# Changing a minibinder's side chains against a Shewanella Hpt domain

The target was an Hpt domain-containing protein from Shewanella, or possibly one domain of it: MTPIESVILDRNILISLIGDDPQEIADFQHQFIAQAQQSLKKLAMDFNQADFNGVKQEAHFLKTSAKAIGALQVSDILQSIEHAAIAHDKATTKSLILSLKHALQSLIGAIQQ

The starting design was a minibinder of 66 residues: MKELEKVFKEMKKYIIKQALGSKLTKKFEYYFKNGDYERAIKIFEVLGEDNFNKEKYIKLFRKLIQ

Modelled complex:
Amino acid sequence: MTPIESVILDRNILISLIGDDPQEIADFQHQFIAQAQQSLKKLAMDFNQADFNGVKQEAHFLKTSAKAIGALQVSDILQSIEHAAIAHDKATTKSLILSLKHALQSLIGAIQQ
Amino acid sequence: MKELEKVFKEMKKYIIKQALGSKLTKKFEYYFKNGDYERAIKIFEVLGEDNFNKEKYIKLFRKLIQ
């Protein structure tokens, strides 16, 4: 079975929602990045406090916006974090939060291209 | 009008709660008011939770705009 690899940034998704004005697209992308960096801090804080409901809620909150801007890799990781937090799977949740950090770095690079 | 407006209001409640929800709610309202229902549905479809209520509201909205 070949896993489906998630796209780092599908630019067409946001365009289909708001049109192709470059300034408006950049504004949405930058707002998402700012929110995602704050969410990453909250996820780590909630995880360190064993607040799995907080982890779940924050992952869910950010996931919908990741979909909207076309950050599909980030969205898939957030869904996995949500599921791992529901299961109280501490090791998996930690690994996925670290994966999220790296995926956000990749996304930032893709947005700048 | 009345049932469609009720569905629109329920979908809007959901959109506003998401990250970026404020910006995308404004787009959702704009498209709805101007009759661009395909784009309005697309915003909700992308932002909606992957659950039974998402499918329900999309189906109902599409039925009401026929």

All structures and binding effects described here came from computer prediction, and none was measured in a laboratory.

The site lay mainly on the target's helices. It offered hydrophobic side chains, including Leu14, Leu17, Ile18, Phe28, Phe32 and Ala68, alongside the polar Ser16, His60, Thr64 and Ser65, the acidic Glu24 and Asp27, and the basic Lys63 and Lys67. The binder faced it with its second and third helices and two loops, around positions 20 and 49. Each design was made from, and compared with, the best one so far, called the incumbent.

## Design 1: Leu20Arg and Lys27Gln

With Leu20Arg in the loop before helix 2 and Lys27Gln within that helix, the design was predicted to bind far more weakly. Leu20 had rested against the target's Gln31, Phe32 and Ser65, while Lys27 had touched target Ile18 and formed a salt bridge with target Glu24. The variant could not be placed reliably. Burying a charge and losing an ion pair were both plausible costs, and neither change was kept.

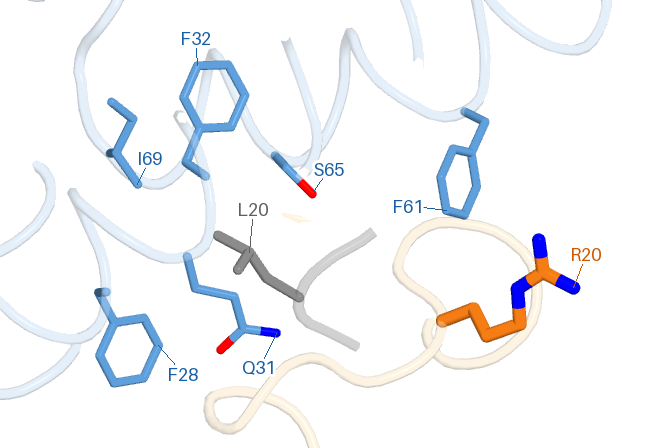
Leu20Arg is overlaid on the earlier pose near target Gln31, Phe32 and Ser65, with the old side chain gray, the new one orange and target residues blue. Only one of the repeated predictions is pictured each time, with dashes for its possible hydrogen bonds; only those that persist from model to model count as bonds in the text.

## Design 2: Lys42Arg

Lys42Arg, in helix 3, left predicted binding about the same. The lysine had lain against the target's Ser16 and Leu17; arginine kept the leucine contact and hydrogen-bonded to the serine. Binder Glu49 also gained a salt bridge with target Lys67. These added polar contacts brought no clear benefit, so the incumbent stayed.

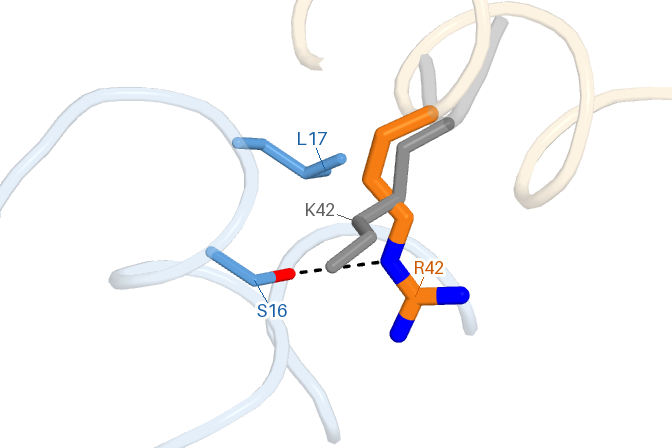
Lys42Arg is shown beside target Ser16 and Leu17.

## Design 3: Glu49Lys

Glu49Lys reversed a charge in the loop after helix 3, and the design was predicted to bind more weakly. Glutamate had touched and hydrogen-bonded to the target's His60, whereas lysine found no lasting partner. A positive charge probably suited this basic part of the target poorly. The change was dropped.

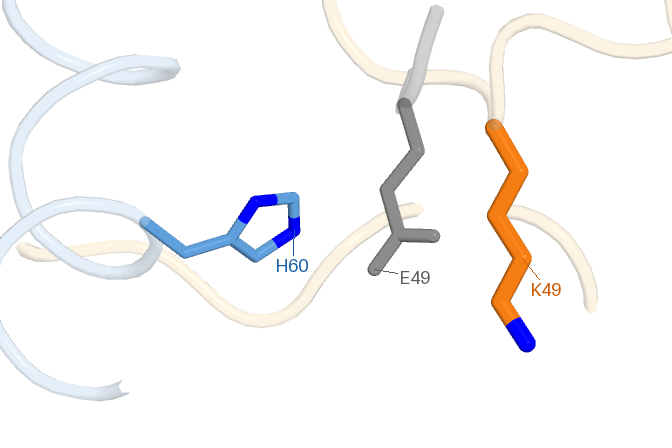
Glu49Lys is shown with target His60.

## Design 4: Arg39Ile and Val46Thr

Two changes in helix 3, Arg39Ile and Val46Thr, gave weaker predicted binding and were discarded. Position 39 went from no stable contact to grazing the target's Ser16 and Leu17. Val46 had met target Leu17, Lys67 and Ala68, and threonine lost the lysine contact. Its hydroxyl may have been unwelcome on a nonpolar surface, although neither change was tested alone.

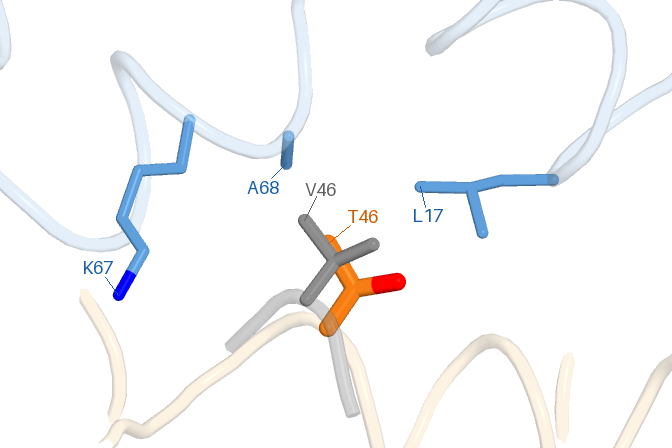
Val46Thr is shown against target Leu17, Lys67 and Ala68.

## Design 5: Ile43Ala and Gly48Trp

The design carrying Ile43Ala and Gly48Trp, also in helix 3, was predicted to bind more weakly. Ile43 had packed against the target's Leu17, which the shorter alanine scarcely reached. Gly48 had brushed target Lys67, and tryptophan made no consistent contact despite its size. The pair seemed to give up hydrophobic packing without replacing it, and was set aside.

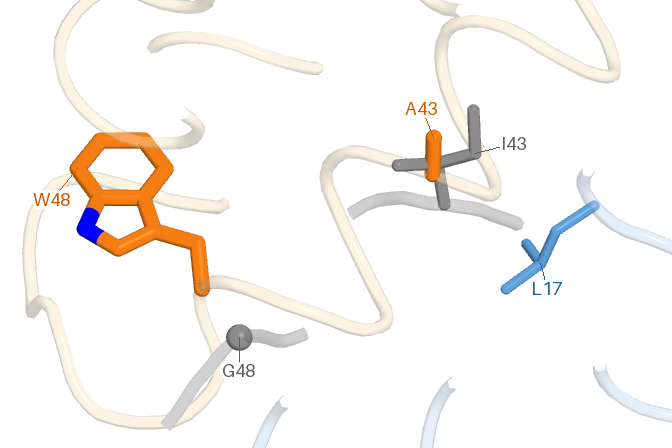
Ile43Ala and Gly48Trp are shown with target Leu17.

## Design 6: Lys23Glu and Lys27Asn

Predicted binding became far weaker with Lys23Glu and Lys27Asn in helix 2. Lys23 had lain along the target's Phe28 and Gln31, and Lys27 had paired with target Glu24. No dependable arrangement emerged for the variant, which was rejected. Removing positive charges and adding a negative one near the target's acidic residues was a likely cause.

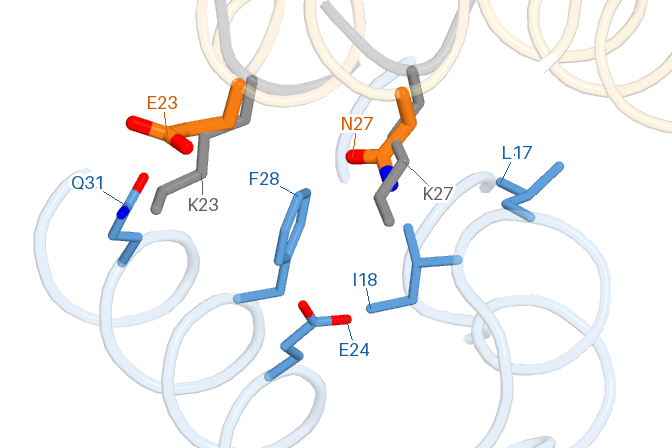
Lys27Asn and Lys23Glu are shown near target Ile18, Glu24, Phe28 and Gln31.

## Design 7: Tyr31Lys

Tyr31Lys, further along helix 2, was predicted to make the binder hold more weakly. Tyrosine had hydrogen-bonded to the backbone of target Leu17, while lysine only skimmed that residue and its neighbor Ile18. New backbone hydrogen bonds from binder Ala19 and Leu20 apparently did not compensate, and the tyrosine stayed.

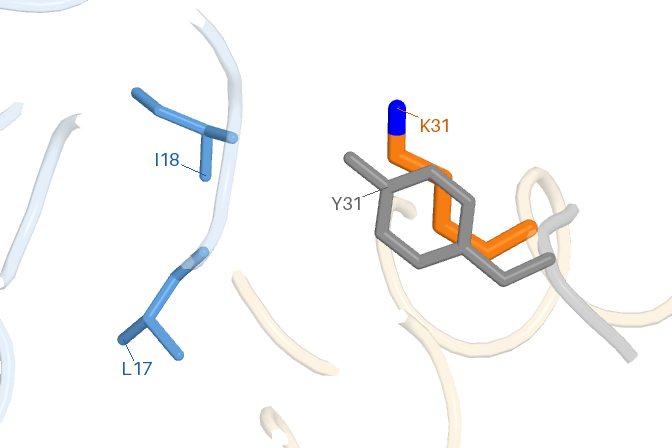
Tyr31Lys is shown beside target Leu17 and Ile18.

## Design 8: Leu20Tyr

The loop change Leu20Tyr weakened predicted binding. Tyrosine kept leucine's partners, also reached the target's Phe28, Ala68 and Ile69, and hydrogen-bonded to the target backbone. Meanwhile binder Lys23 lost target Gln31, and binder Lys42 lost target Leu17. The larger ring may have gained its contacts by unsettling the fit elsewhere. Leucine was retained.

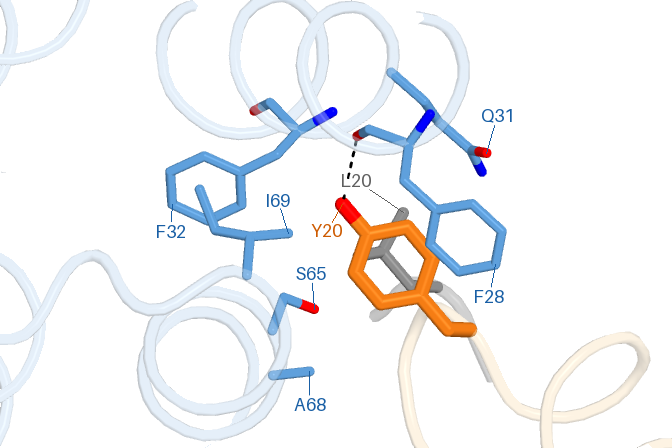
Leu20Tyr is shown among target Phe28, Gln31, Phe32, Ser65, Ala68 and Ile69.

## Design 9: Leu24Gln

With Leu24Gln in helix 2, the design was predicted to bind far more weakly. Leucine had sat against the ring of target Phe28, and the glutamine variant had no trustworthy pose. An amide is costly to take out of water without a hydrogen-bond partner, which suggested that this position needed a nonpolar side chain. The starting design remained the incumbent.

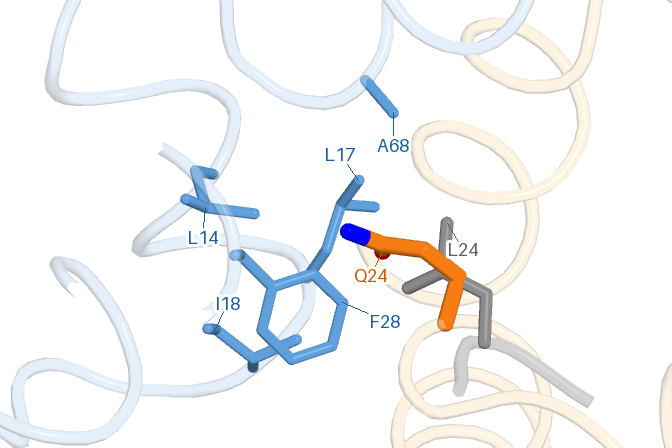
Leu24Gln is overlaid on the earlier pose near target Leu14, Phe28 and Ala68.

## Design 10: Leu24Phe

With Leu24Phe at the same position, the design was predicted to bind far more tightly. Where leucine had met only the target's Phe28, phenylalanine also reached its Leu14 and Ala68. The ring probably filled this hydrophobic recess more completely, outweighing lost contacts such as that of binder Leu47 with target Thr64. This design became the incumbent, carrying Phe24 forward.

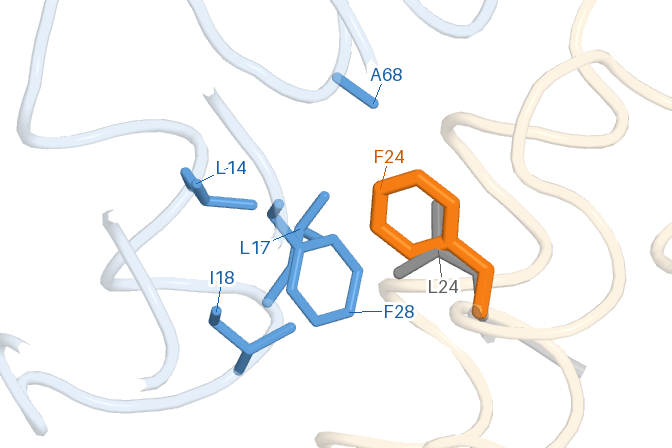
Leu24Phe is shown near target Leu14, Phe28 and Ala68.

## Design 11: Phe24Met and Glu49Arg

Combining Phe24Met with Glu49Arg made predicted binding much weaker. Methionine kept target Phe28 but traded the target's Leu14 and Ala68 for Leu17 and Ile18. In the incumbent, binder Glu49 formed a salt bridge with target Lys67, so arginine put like charges together. Either the missing ring or the repulsion could have contributed, and both changes were dropped.

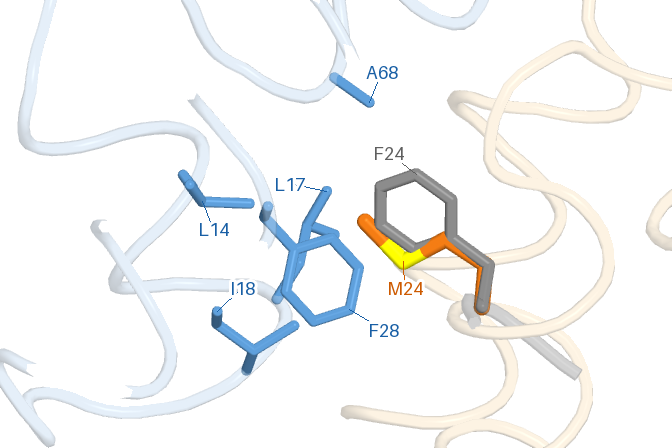
Phe24Met is shown among target Leu14, Leu17, Ile18, Phe28 and Ala68.

## Design 12: Lys23Leu

The Lys23Leu design was predicted to bind about as tightly as the incumbent and was not adopted. Leucine lay against the target's Phe28 and Gln31 just as lysine had, although binder Gln18 lost its hydrogen bond to target Thr64. This suggested that the hydrocarbon part of Lys23 mattered more than its charge.

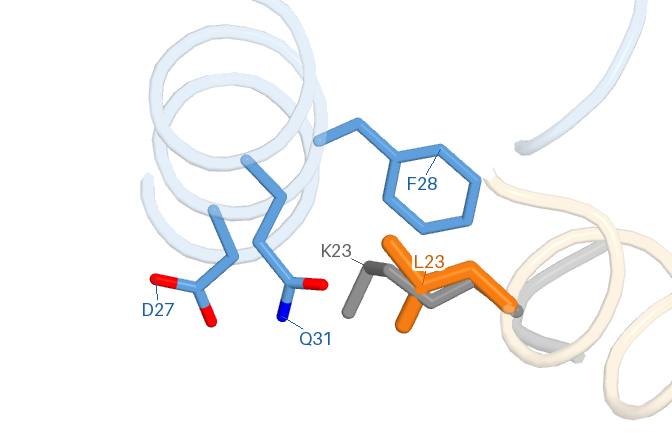
Lys23Leu is shown beside target Asp27, Phe28 and Gln31.

## Design 13: Lys42Arg and Phe52Pro

Together, Lys42Arg and Phe52Pro gave a design predicted to bind more tightly. Arginine kept the contact with target Leu17 and added a hydrogen bond to target Ser16, and binder Ala19 gained a backbone hydrogen bond to target Ser65. Position 52, in the loop after helix 3, had no persistent target contact before or after.

Lys42Arg alone had made little difference in the starting design, so proline may have helped by stiffening the loop. Neither change was isolated alongside Phe24, however, and both were carried into the new incumbent.

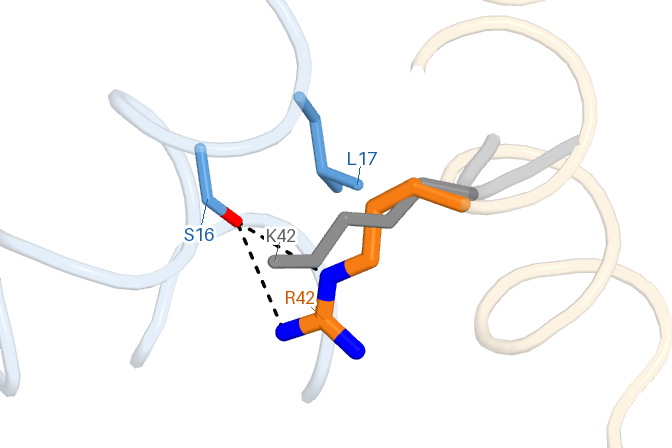
Lys42Arg is shown with target Ser16 and Leu17.

## Design 14: Leu20Met and Glu49Tyr

Predicted binding hardly moved with Leu20Met and Glu49Tyr. Methionine kept the target's Gln31 and Phe32, left its Gln35 and added its Phe28, Ser65 and Ile69. Tyrosine exchanged the salt bridge for packing against target Lys63, Thr64 and Lys67, while binder Gln18 and Ala19 lost hydrogen bonds. Wider packing may have balanced the polar losses, and the incumbent stood.

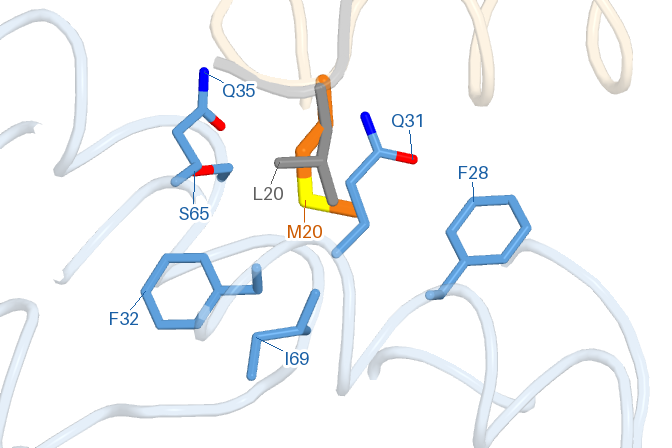
Leu20Met is shown among target Phe28, Gln31, Phe32, Gln35, Ser65 and Ile69.

## Design 15: Ile43Phe

The design with Ile43Phe in helix 3 was predicted to bind more weakly and was discarded. Both side chains rested on target Leu17, but among several shifts elsewhere, binder Phe24 lost target Leu14. The bulkier ring at position 43 may have nudged Phe24 out of its preferred seat.

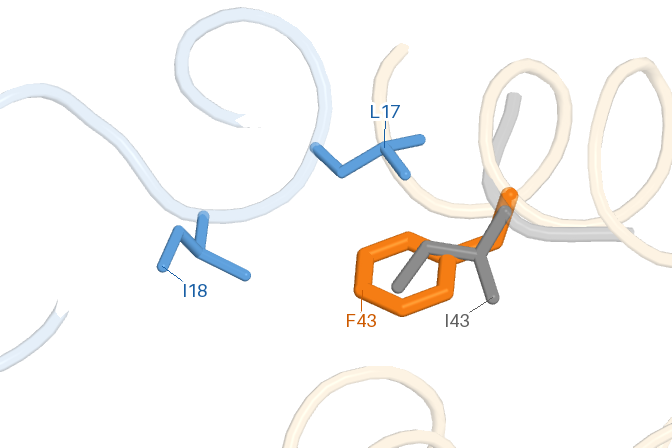
Ile43Phe is shown beside target Leu17 and Ile18.

## Design 16: Gln18Lys and Glu49Lys

The loop changes Gln18Lys and Glu49Lys led to weaker predicted binding. Position 18 switched its hydrogen bond from target Thr64 to target His60. Position 49 still touched target Lys67, but a like-charge pairing replaced the salt bridge. That echoed the earlier result for Glu49Lys alone, though Gln18Lys may have contributed. Neither was kept.

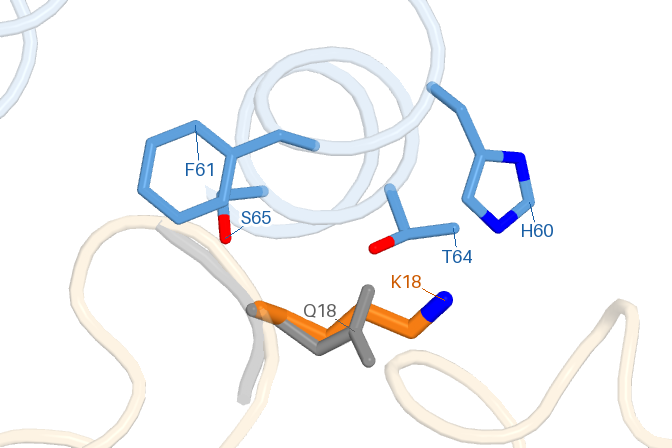
Gln18Lys is shown near target His60, Phe61, Thr64 and Ser65.

## Design 17: Val46Ile and Leu60Val

Val46Ile in helix 3 and Leu60Val in helix 4 left predicted binding essentially unchanged. Isoleucine preserved valine's contacts with the target's Leu17 and Ala68 and extended to its Lys67. Binder position 60 had no regular target partner in either form. Position 46 appeared to tolerate a little more hydrocarbon, but the incumbent remained.

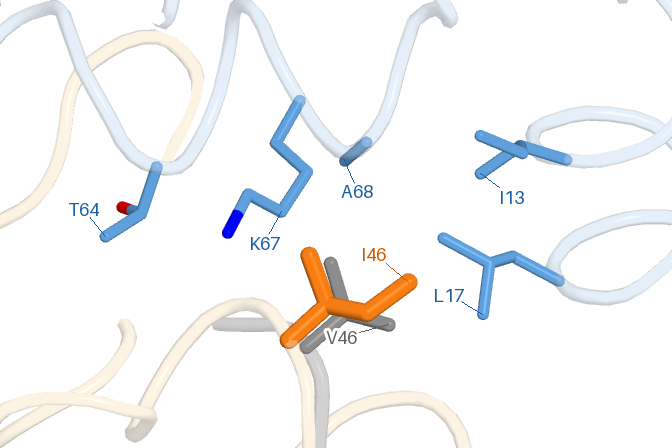
Val46Ile is shown against target Leu17, Lys67 and Ala68.

## Design 18: Leu20Phe and Tyr31Arg

With Leu20Phe and Tyr31Arg, the design was predicted to bind far more weakly. Phenylalanine met the same target residues as leucine, and arginine moved position 31's hydrogen bond from the backbone of target Leu17 to that of Ile18. Binder Gln18 and Ala19 lost hydrogen bonds to target Thr64 and Phe61, respectively. A disturbed loop and the missing tyrosine could both have mattered, and the pair was rejected.

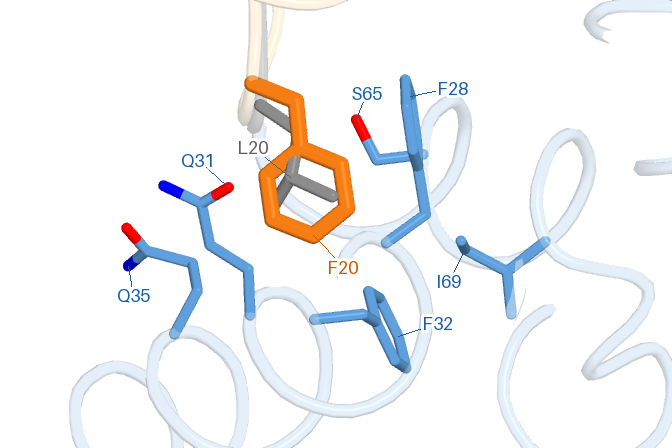
Leu20Phe is shown near target Gln31, Phe32 and Gln35.

## Design 19: Lys9Glu

Lys9Glu, in helix 1, made no appreciable difference to predicted binding and was not retained. Neither side chain engaged the target, so this charge reversal probably lay too far from the interface to matter.

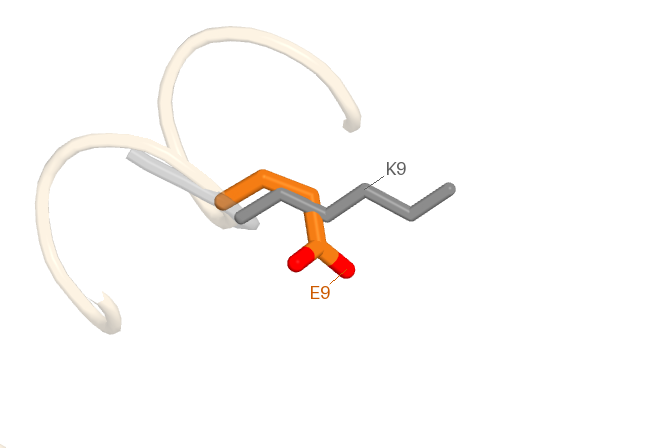
Lys9Glu is shown with no target residue close enough to draw.

## The final design: Leu24Phe, Lys42Arg and Phe52Pro

Design 13 was the best overall and was predicted to bind far more tightly than the start, with a confidently modelled interface.

Its sequence was: MKELEKVFKEMKKYIIKQALGSKFTKKFEYYFKNGDYERAIRIFEVLGEDNPNKEKYIKLFRKLIQ

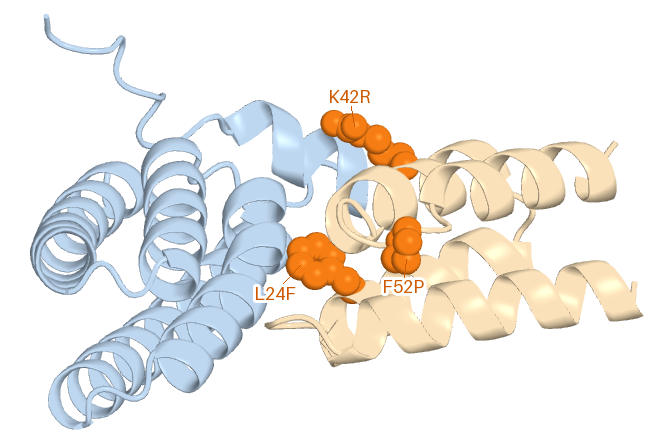
The whole final complex is shown with the target pale blue, the binder pale orange and the side chains that differ from the start as orange spheres.

## What this target wants from a binder

The predictions most clearly favored phenylalanine at binder position 24, against the target's Leu14, Phe28 and Ala68. Nearby, they favored medium-sized aliphatic side chains: binder Leu20 against target Phe32, and binder Ile43 and Val46 over target Leu17. Aromatic rings were no general remedy, since tyrosine at 20 and phenylalanine at 43 each weakened predicted binding.

Polar contacts surrounded this hydrophobic center. In the final model, binder Gln18 and Ala19 hydrogen-bonded to the target's Phe61, Thr64 and Ser65, and binder Tyr31 to the backbone of target Leu17. Binder Lys27, Glu49 and Asp50 paired with target Glu24, Lys67 and Lys63, respectively. Binder Arg42, bonded to target Ser16, was favored in combination with Pro52, while position 23 accepted either lysine or leucine.

The predictions argued against glutamine at binder position 24, a positive charge at 49 and a basic residue in place of Tyr31. They also suggested keeping Lys27, although it was only ever changed together with another residue.